# Editing a helical minibinder against a Lactobacillus viroplasmin family protein

The starting design was a 64-residue minibinder that laid its second and third helices against a largely helical surface of the target, a viroplasmin family protein from Lactobacillus. All structures and binding effects described here were computed, and none should be taken as an experimental finding.

Target sequence: MDQAKKYYAIYTGEGDGIIIHSTWNNIESAVKELLKNNPKAKQYSFDKEEDAKKFAKHGFDEKATALLLENMRLNRKIDQDLAALLENEVIAFIAGSYTKRENQVGYGALIFTNQGAKMPKELCGLVDDTQGKHELAGQLEATKQVINWATNHDKTNITIYYSDSETDNFEEKITKEIKHIKVNFYKITGNHVTHQNEVKHVARAGAQGIEKN

Starting binder sequence: MSRLEIVVEQLREAIANPDATKPEMFALFLHSMEEDAKNHGPEGRPVREQIYDLMEELAAKILS

In silico complex, binder last:
Amino acid sequence: MDQAKKYYAIYTGEGDGIIIHSTWNNIESAVKELLKNNPKAKQYSFDKEEDAKKFAKHGFDEKATALLLENMRLNRKIDQDLAALLENEVIAFIAGSYTKRENQVGYGALIFTNQGAKMPKELCGLVDDTQGKHELAGQLEATKQVINWATNHDKTNITIYYSDSETDNFEEKITKEIKHIKVNFYKITGNHVTHQNEVKHVARAGAQGIEKN
Amino acid sequence: MSRLEIVVEQLREAIANPDATKPEMFALFLHSMEEDAKNHGPEGRPVREQIYDLMEELAAKILS
Repeated sequence: MDQAKKYYAIYTGEGDGIIIHSTWNNIESAVKELLKNNPKAKQYSFDKEEDAKKFAKHGFDEKATALLLENMRLNRKIDQDLAALLENEVIAFIAGSYTKRENQVGYGALIFTNQGAKMPKELCGLVDDTQGKHELAGQLEATKQVINWATNHDKTNITIYYSDSETDNFEEKITKEIKHIKVNFYKITGNHVTHQNEVKHVARAGAQGIEKN
Repeated sequence: MSRLEIVVEQLREAIANPDATKPEMFALFLHSMEEDAKNHGPEGRPVREQIYDLMEELAAKILS
């Protein structure tokens, strides 16, 4: 019985990878020697030539893959932190949204406490004074709403997660003005942080005129 | 069999046969976990922790 041929792709770290359509027995020695001589080289096998070509030329998209792993580890940390929330603590996610069709800015927030980890408090609504700063105006409003909620519920510590901000001074402005409650910010990169993706939908609902208090 | 238990089985198969696994599949696993976190919250944490361990094991075999 003959071995099935596969497309063996070798990424060399540059744009000139190697594709071999063969059985492993025929190529094993050559491939192992190549991998030993180039520490950046990686080898995988594929059923389809087009997949092998992508890998041979580009490898995996290492930057996007690193972001996926980083987001996985952040999700794990968030799960652990939510499970360990104390009564005085809040973990929140915030976003702003702009709808071109309606020319409206919305805000969204998800607020997690030790009592409601499965059922977070959702806040959303329109932003009245945008000063021409679309998603940023929504982010600022969401942050203000979270801090106000936490203050009214006797919380002393807030961690706020956010993404997609054009300015790094966002955190400094809020931290400088707010002294009665401890606020920690975490800026997310990548697109696979669960509750950040969820809060973006909440902000979009706010931009569409849905209000939740 | 829950959706996350299916992911556990898929991850174990991928770890046992890493040559048949593509790293782009991590996004699919993360998507499944996202849906579980939204729908099950704290109830899914034990299985999600198991999946995170398996994903780290798989990443060690195929990405580095």

The binder's second helix ran across the target's Phe60, Leu68, Leu69 and Met72, reaching His192 and Thr194. Its third helix also covered Met72 and carried a row of salt bridges: binder Glu43 to target Lys118, Arg48 to target Asp79, Glu49 and Asp53 to target Arg76, and Glu56 to target Arg73. Every edit below was made in the binder, and each trial was compared with the current lead, initially this design.

## Trial 1: Glu56Gln and Leu63Met

The thing to know about Glu56Gln with Leu63Met is that the pair was predicted to weaken the interaction greatly. Binder Glu56 had rested on the target's Met72 and paired with its Arg73, while binder Leu63 had met target Thr65. Glutamine removed the charge and methionine added flexibility, but the variant could not be placed reliably on the target, and neither edit could be singled out.

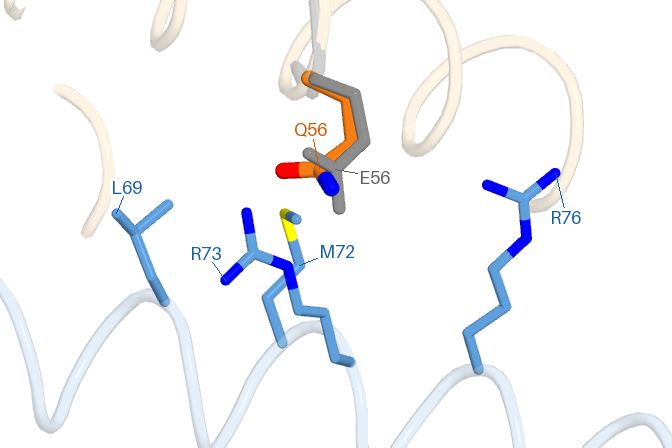
Glu56Gln laid onto the earlier pose near target Leu69, Met72, Arg73 and Arg76, with the old side chain gray, the new one orange and target residues blue. Here and below, any dashes link polar atoms that lie close in one sampled model; some don't hold up in repeat predictions, and the text doesn't count them.

## Trial 2: Arg45Glu

Once Arg45Glu was introduced, the design became a far weaker binder in the model. The arginine had lain against the target's Ala83, which the glutamate only grazed. The binder shifted, and its Glu49 and Tyr52 lost their packing against target Arg76 and Asn75, respectively. A negative charge was probably unwelcome so near the target's Asp79.

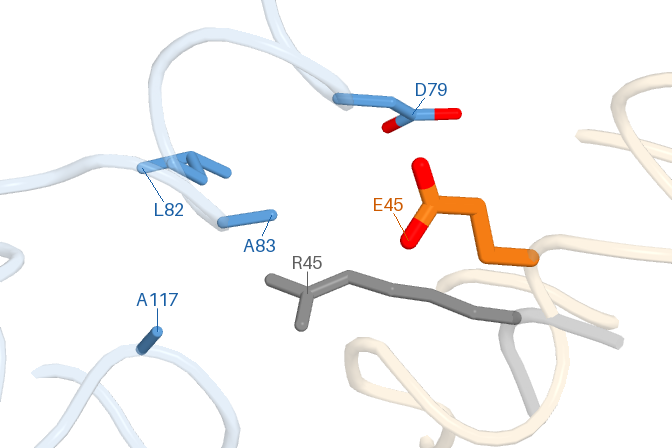
Arg45Glu with target Asp79, Leu82, Ala83 and Ala117.

## Trial 3: Glu24Ser and Glu56Lys

The variant carrying Glu24Ser and Glu56Lys lost much of its predicted affinity. No dependable binding arrangement emerged. Serine shortened a side chain that had touched the target's Phe60, and lysine put a positive charge where the binder had faced target Arg73. Repulsion was a plausible cause, although the two edits were not separated.

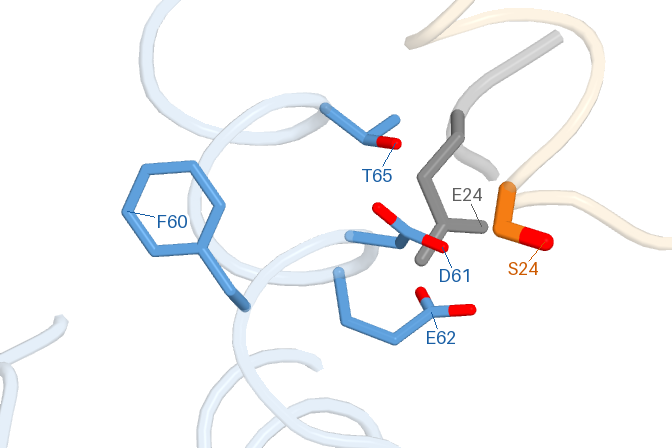
Glu24Ser with target Phe60, Asp61, Glu62 and Thr65.

## Trial 4: Lys22Ile and Glu43Lys

Together, Lys22Ile and Glu43Lys were predicted to weaken the interaction severely. Binder Lys22 had only brushed the target's Phe46, whereas binder Glu43 had formed a salt bridge with target Lys118. Setting lysine against lysine may have hurt, but the variant's placement was too uncertain to show which edit mattered.

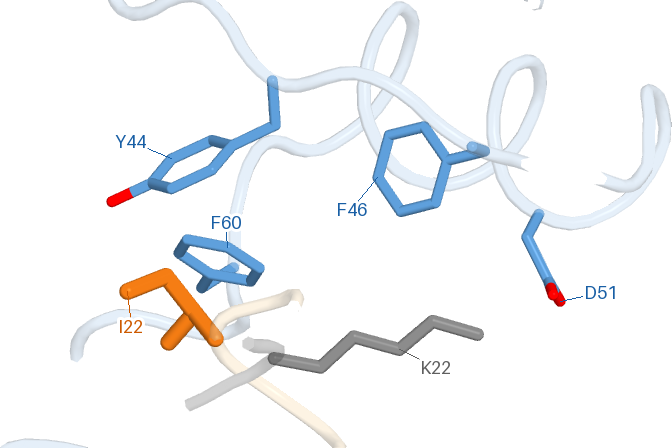
Lys22Ile laid onto the earlier pose near target Tyr44, Phe46, Asp51 and Phe60.

## Trial 5: Asp19Thr and Arg48Glu

With Asp19Thr and Arg48Glu in place, the modelled binding became far weaker. The model found no convincing way to dock this variant. Binder Asp19 sat in a loop without a lasting target contact, while binder Arg48 had paired with the target's Asp79. Turning that attraction into a repulsion was the likelier explanation, though an effect on the loop could not be excluded.

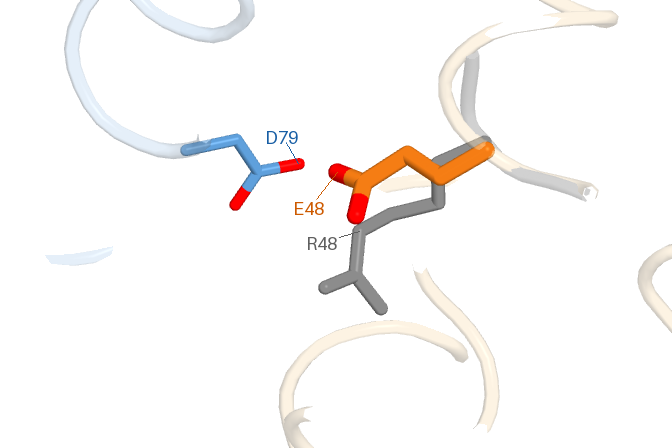
Arg48Glu laid onto the earlier pose beside target Asp79.

## Trial 6: Arg48His and Ile62Glu

The Arg48His and Ile62Glu variant suffered a large loss of predicted affinity. Again its position on the target was unresolved. Histidine, shorter and mostly neutral, would be a poor substitute in the salt bridge to target Asp79. Glutamate also put a charge where binder Ile62 had lightly touched the target's Phe60, so either edit could have contributed.

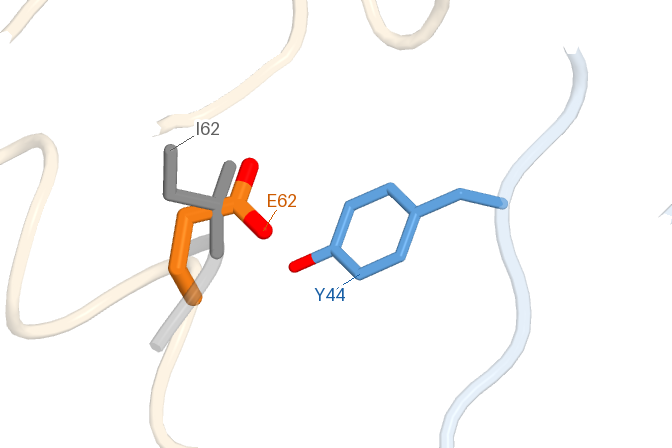
Ile62Glu laid onto the earlier pose near target Tyr44.

## Trial 7: Pro18Ala

The thing to know about Pro18Ala is that it sharply weakened the predicted interaction. Neither residue kept a steady hold on the target from this loop, yet the binder moved. Its Leu28, His31 and Glu34 gained contacts with target Phe60, Leu68 and Met72, respectively, while its Phe26, Ala27 and Leu30 lost theirs with target Leu69, Leu68 and His192. Proline restricts the backbone, so it may have helped position the second helix.

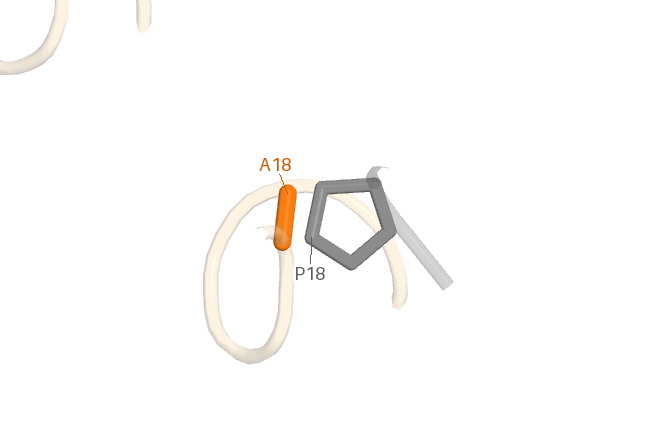
Pro18Ala, with no target residue close enough to be drawn.

## Trial 8: His40Asn and Glu49Phe

Once His40Asn and Glu49Phe were introduced, the design became a tighter binder by prediction. The phenylalanine gave up the glutamate's salt bridge with target Arg76 but spread across the target's Arg76, Asp79 and Gln80. An aromatic ring can lie well against the carbon portions of such polar side chains. Binder Asn40 just reached target Lys118, where the histidine had made no lasting contact.

Nearby, binder Arg45 gained a salt bridge to target Asp79, and binder Tyr52 gained hydrogen bonds with target Asn75 and Arg76, although binder Glu43 lost its bridge to target Lys118. The credit could not be divided between the edits, and both were carried forward in the current lead.

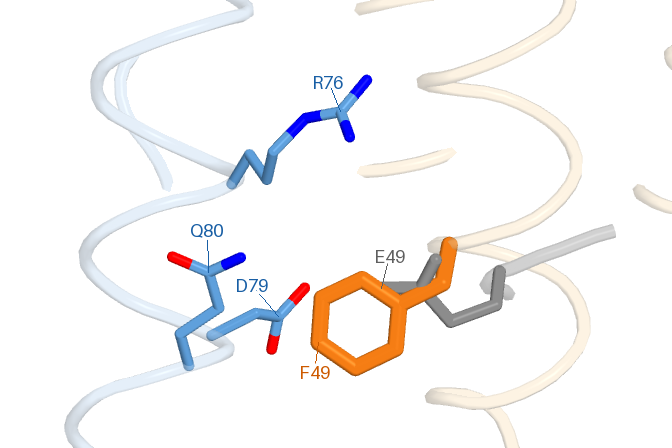
Glu49Phe with target Arg76, Asp79 and Gln80.

## Trial 9: Ala37Leu

The Ala37Leu variant lost a great deal of computed affinity. Leucine pressed against the target's Thr194 and His195, which alanine had scarcely reached. However, binder Arg45 lost its packing and backbone hydrogen bond with target Asp79, and binder Leu30 left target His192. The added bulk seemed to win local contact at its neighbors' expense.

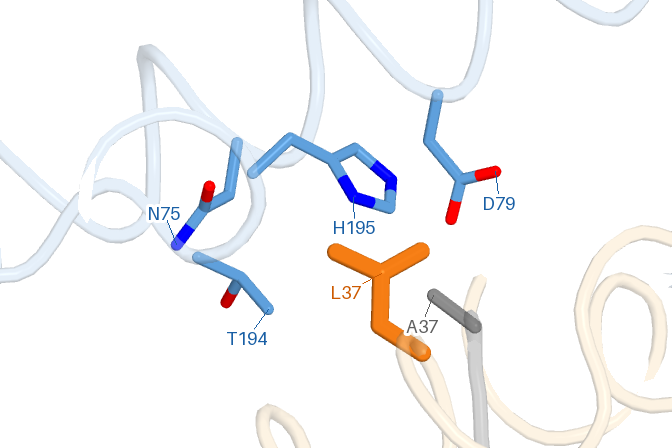
Ala37Leu with target Asn75, Asp79, Thr194 and His195.

## Trial 10: Arg48Pro

Arg48Pro was predicted to weaken the interaction drastically. The variant could not be positioned with any assurance. Proline removed the salt bridge to target Asp79 and, lacking a backbone amide hydrogen, probably disturbed the binder's third helix as well. Even this single edit therefore did not isolate the value of the charge.

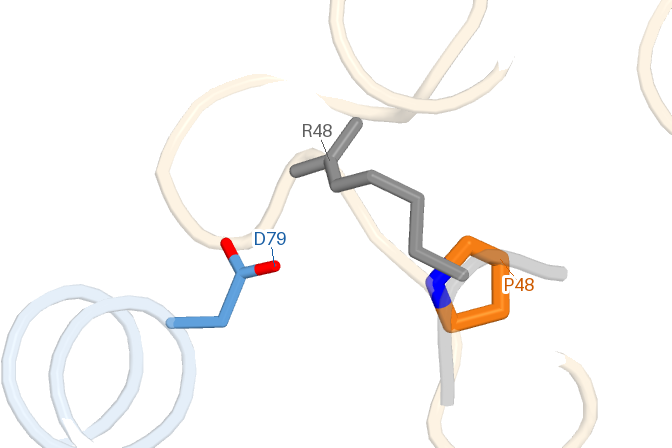
Arg48Pro laid onto the earlier pose beside target Asp79.

## Trial 11: Ala27Phe

Once Ala27Phe was introduced, the design became a weaker binder in the calculation. The ring kept the alanine's contact with target Leu68 and added target Phe60. On the other helix, though, binder Tyr52 lost its hydrogen bond to the backbone of target Asn75 and its packing against that residue and Asp79. The ring may have altered how the two helices sat together on the target.

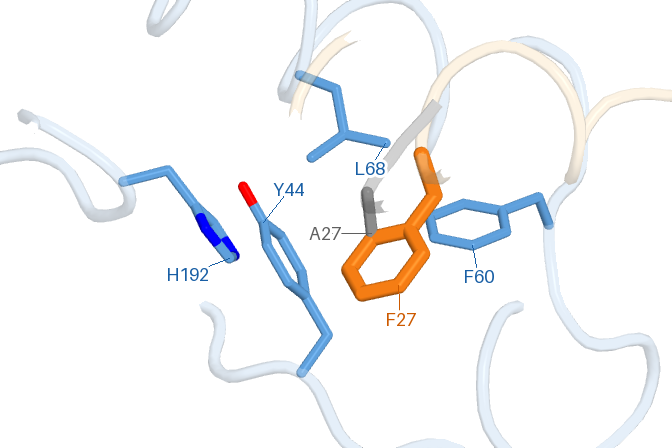
Ala27Phe with target Tyr44, Phe60, Leu68 and His192.

## Trial 12: Arg45Tyr

The Arg45Tyr variant showed a steep fall in predicted affinity. Tyrosine still lay against the target's Asp79 and Ala83, but made neither the arginine's salt bridge to Asp79 nor its hydrogen bond to that residue's backbone. Binder Glu34 and Glu43 gained polar links to target Asn197 and Lys118, apparently without compensating. Packing alone seemed insufficient here.

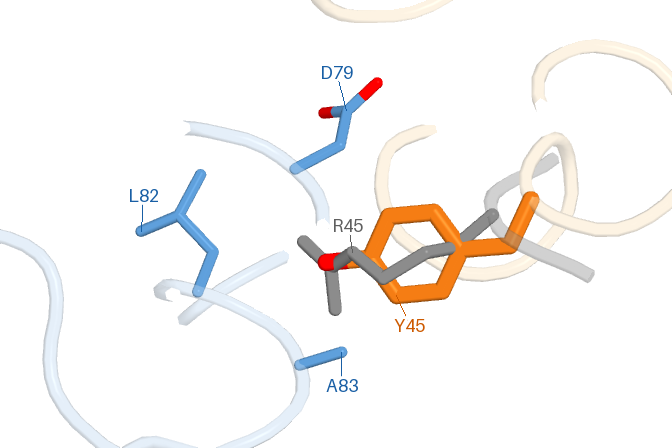
Arg45Tyr with target Asp79, Leu82 and Ala83.

## Trial 13: Leu30Tyr and Arg48Ser

The thing to know about Leu30Tyr with Arg48Ser is that the pair greatly weakened the modelled interaction. Tyrosine kept the leucine's contacts with target Leu68 and His192 but exchanged Met72 for His58, while serine lost the link to target Asp79. The binder shifted, drawing its Phe29 onto target Leu68 and Leu69 and its Glu34 away from target His192. The missing salt bridge was a reasonable suspect, but the tyrosine's share remained unknown.

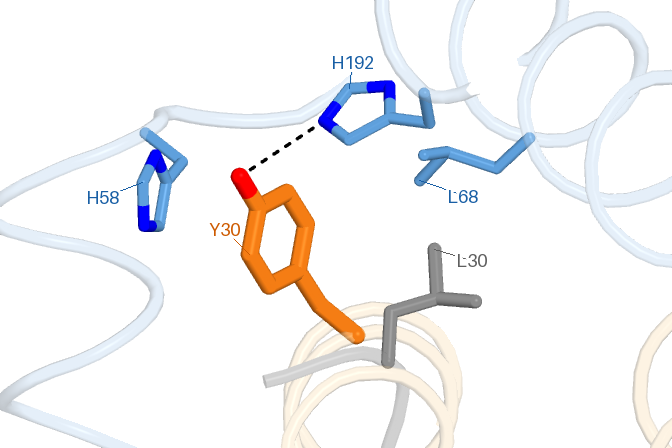
Leu30Tyr, with the old binder laid onto the new pose, near target His58, Leu68 and His192.

## Trial 14: Arg45Gln

With Arg45Gln introduced, the design was expected to bind far more weakly. Glutamine preserved the hydrogen bond to the backbone of target Asp79 and the contact with target Ala83, but lost the salt bridge and packing with Asp79. Binder Glu43 regained target Lys118. Taken with the glutamate and tyrosine results, this suggested that position 45 needed a long, positively charged side chain.

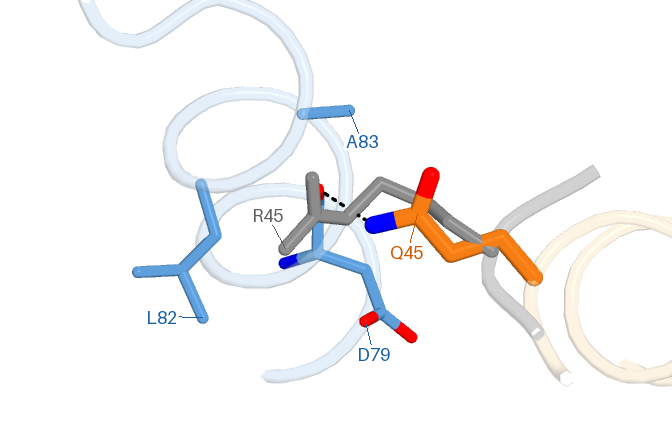
Arg45Gln with target Asp79, Leu82 and Ala83.

## Trial 15: Ala27Asp and Glu56Asp

The variant with Ala27Asp and Glu56Asp kept roughly the same predicted affinity. Binder Asp56 stayed against target Met72 and switched its salt bridge from target Arg73 to Arg76. Binder Asp27 only skimmed target Leu68 and His192, and binder Leu30 left Leu68, while binder Asp19, Thr21 and Lys22 found new contacts. An acid at position 56 could apparently use either arginine, though the edits may have offset each other. Neither was carried forward.

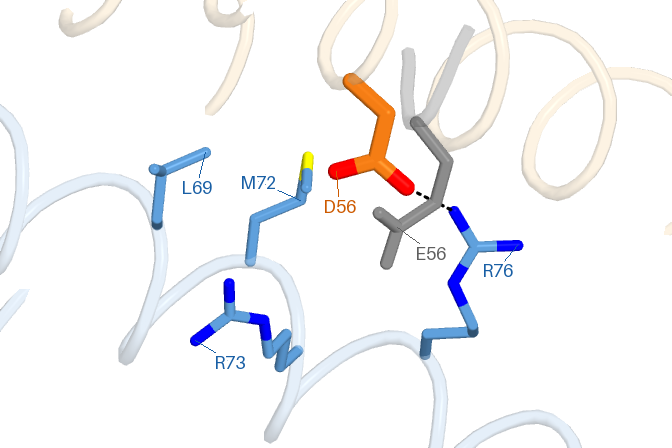
Glu56Asp with target Leu69, Met72, Arg73 and Arg76.

## Trial 16: Ala37His

Ala37His weakened the predicted interaction by a wide margin. Unlike the alanine, histidine settled against target Thr194 and Asp79 and hydrogen bonded to the latter. Meanwhile, binder Arg45 and Tyr52 lost their hydrogen bonds to the target backbone at Asp79 and Asn75. As with leucine, a larger residue here appeared to crowd the interactions around the target's Asp79.

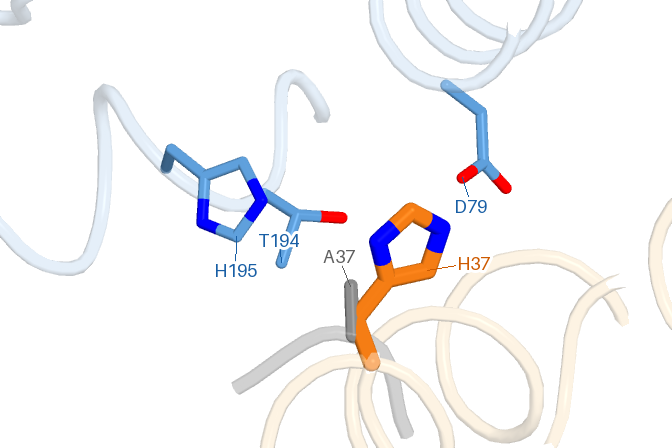
Ala37His with target Asp79, Thr194 and His195.

## Trial 17: Leu30Glu

Once Leu30Glu was introduced, the design became a tighter binder in the model. Leucine had touched the target's Leu68, Met72 and His192, whereas glutamate kept only Leu68. The binder shifted, bringing its Lys22, Phe26 and Phe29 onto target Phe60, Ala64 and Leu68, respectively, while its Glu34 and Lys38 left target His192 and Glu198.

The glutamate's own contacts did not explain the gain. It may have favored a better seating of the second helix, although a partly similar shift in trial 13 had accompanied a large predicted loss. This variant became the current lead.

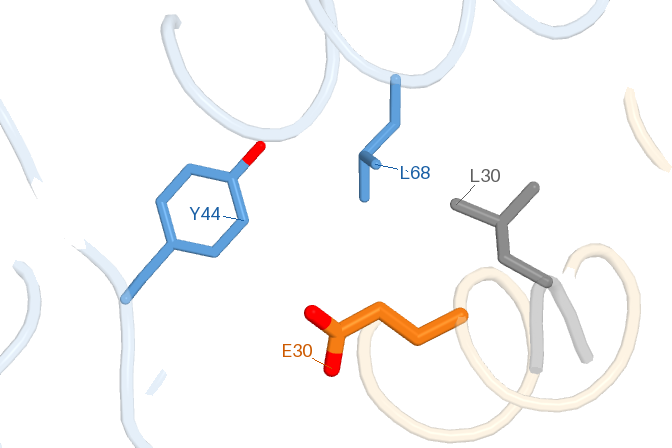
Leu30Glu, with the old binder laid onto the new pose, near target Tyr44 and Leu68.

## The final design

The best design overall combined Leu30Glu, His40Asn and Glu49Phe. It was predicted to bind far better than the starting design, with a confidently modelled interface in which binder Asn40 now hydrogen bonded to target Glu198.

Final binder sequence: MSRLEIVVEQLREAIANPDATKPEMFALFEHSMEEDAKNNGPEGRPVRFQIYDLMEELAAKILS

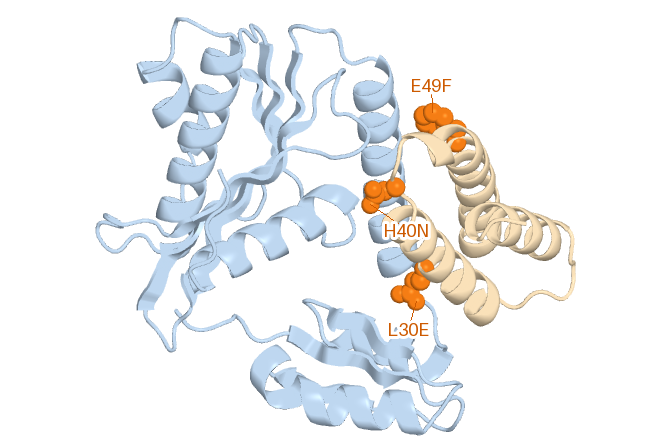
The final complex, with the target pale blue, the binder pale orange and the side chains that differ from the start shown as orange spheres.

## What this target wants from a binder

The predictions favored positive charge facing the target's Asp79, supplied by binder Arg45 and Arg48. The evidence was clearest at position 45, where three replacements were each tested alone. Beside these arginines, the best design placed aromatic Phe49 and Tyr52 along the target helix, and acidic Asp53 and Glu56 opposite target Arg76 and Arg73.

The target's hydrophobic patch of Phe55, Phe60, Leu68, Leu69 and Met72 was covered by largely nonpolar side chains, notably binder Phe26, Phe29, Met33, Met55, Ala59 and Ile62, though most were never varied. At binder position 30, glutamate was favored over leucine.

The predictions argued against bulk at binder positions 27 and 37, removing the loop proline at 18, putting proline into the third helix and, less conclusively, facing target charges with like charges. Added contact at an edited residue was no guarantee of predicted gain, especially when it cost the binder its hydrogen bonds around the target's Asn75 and Asp79.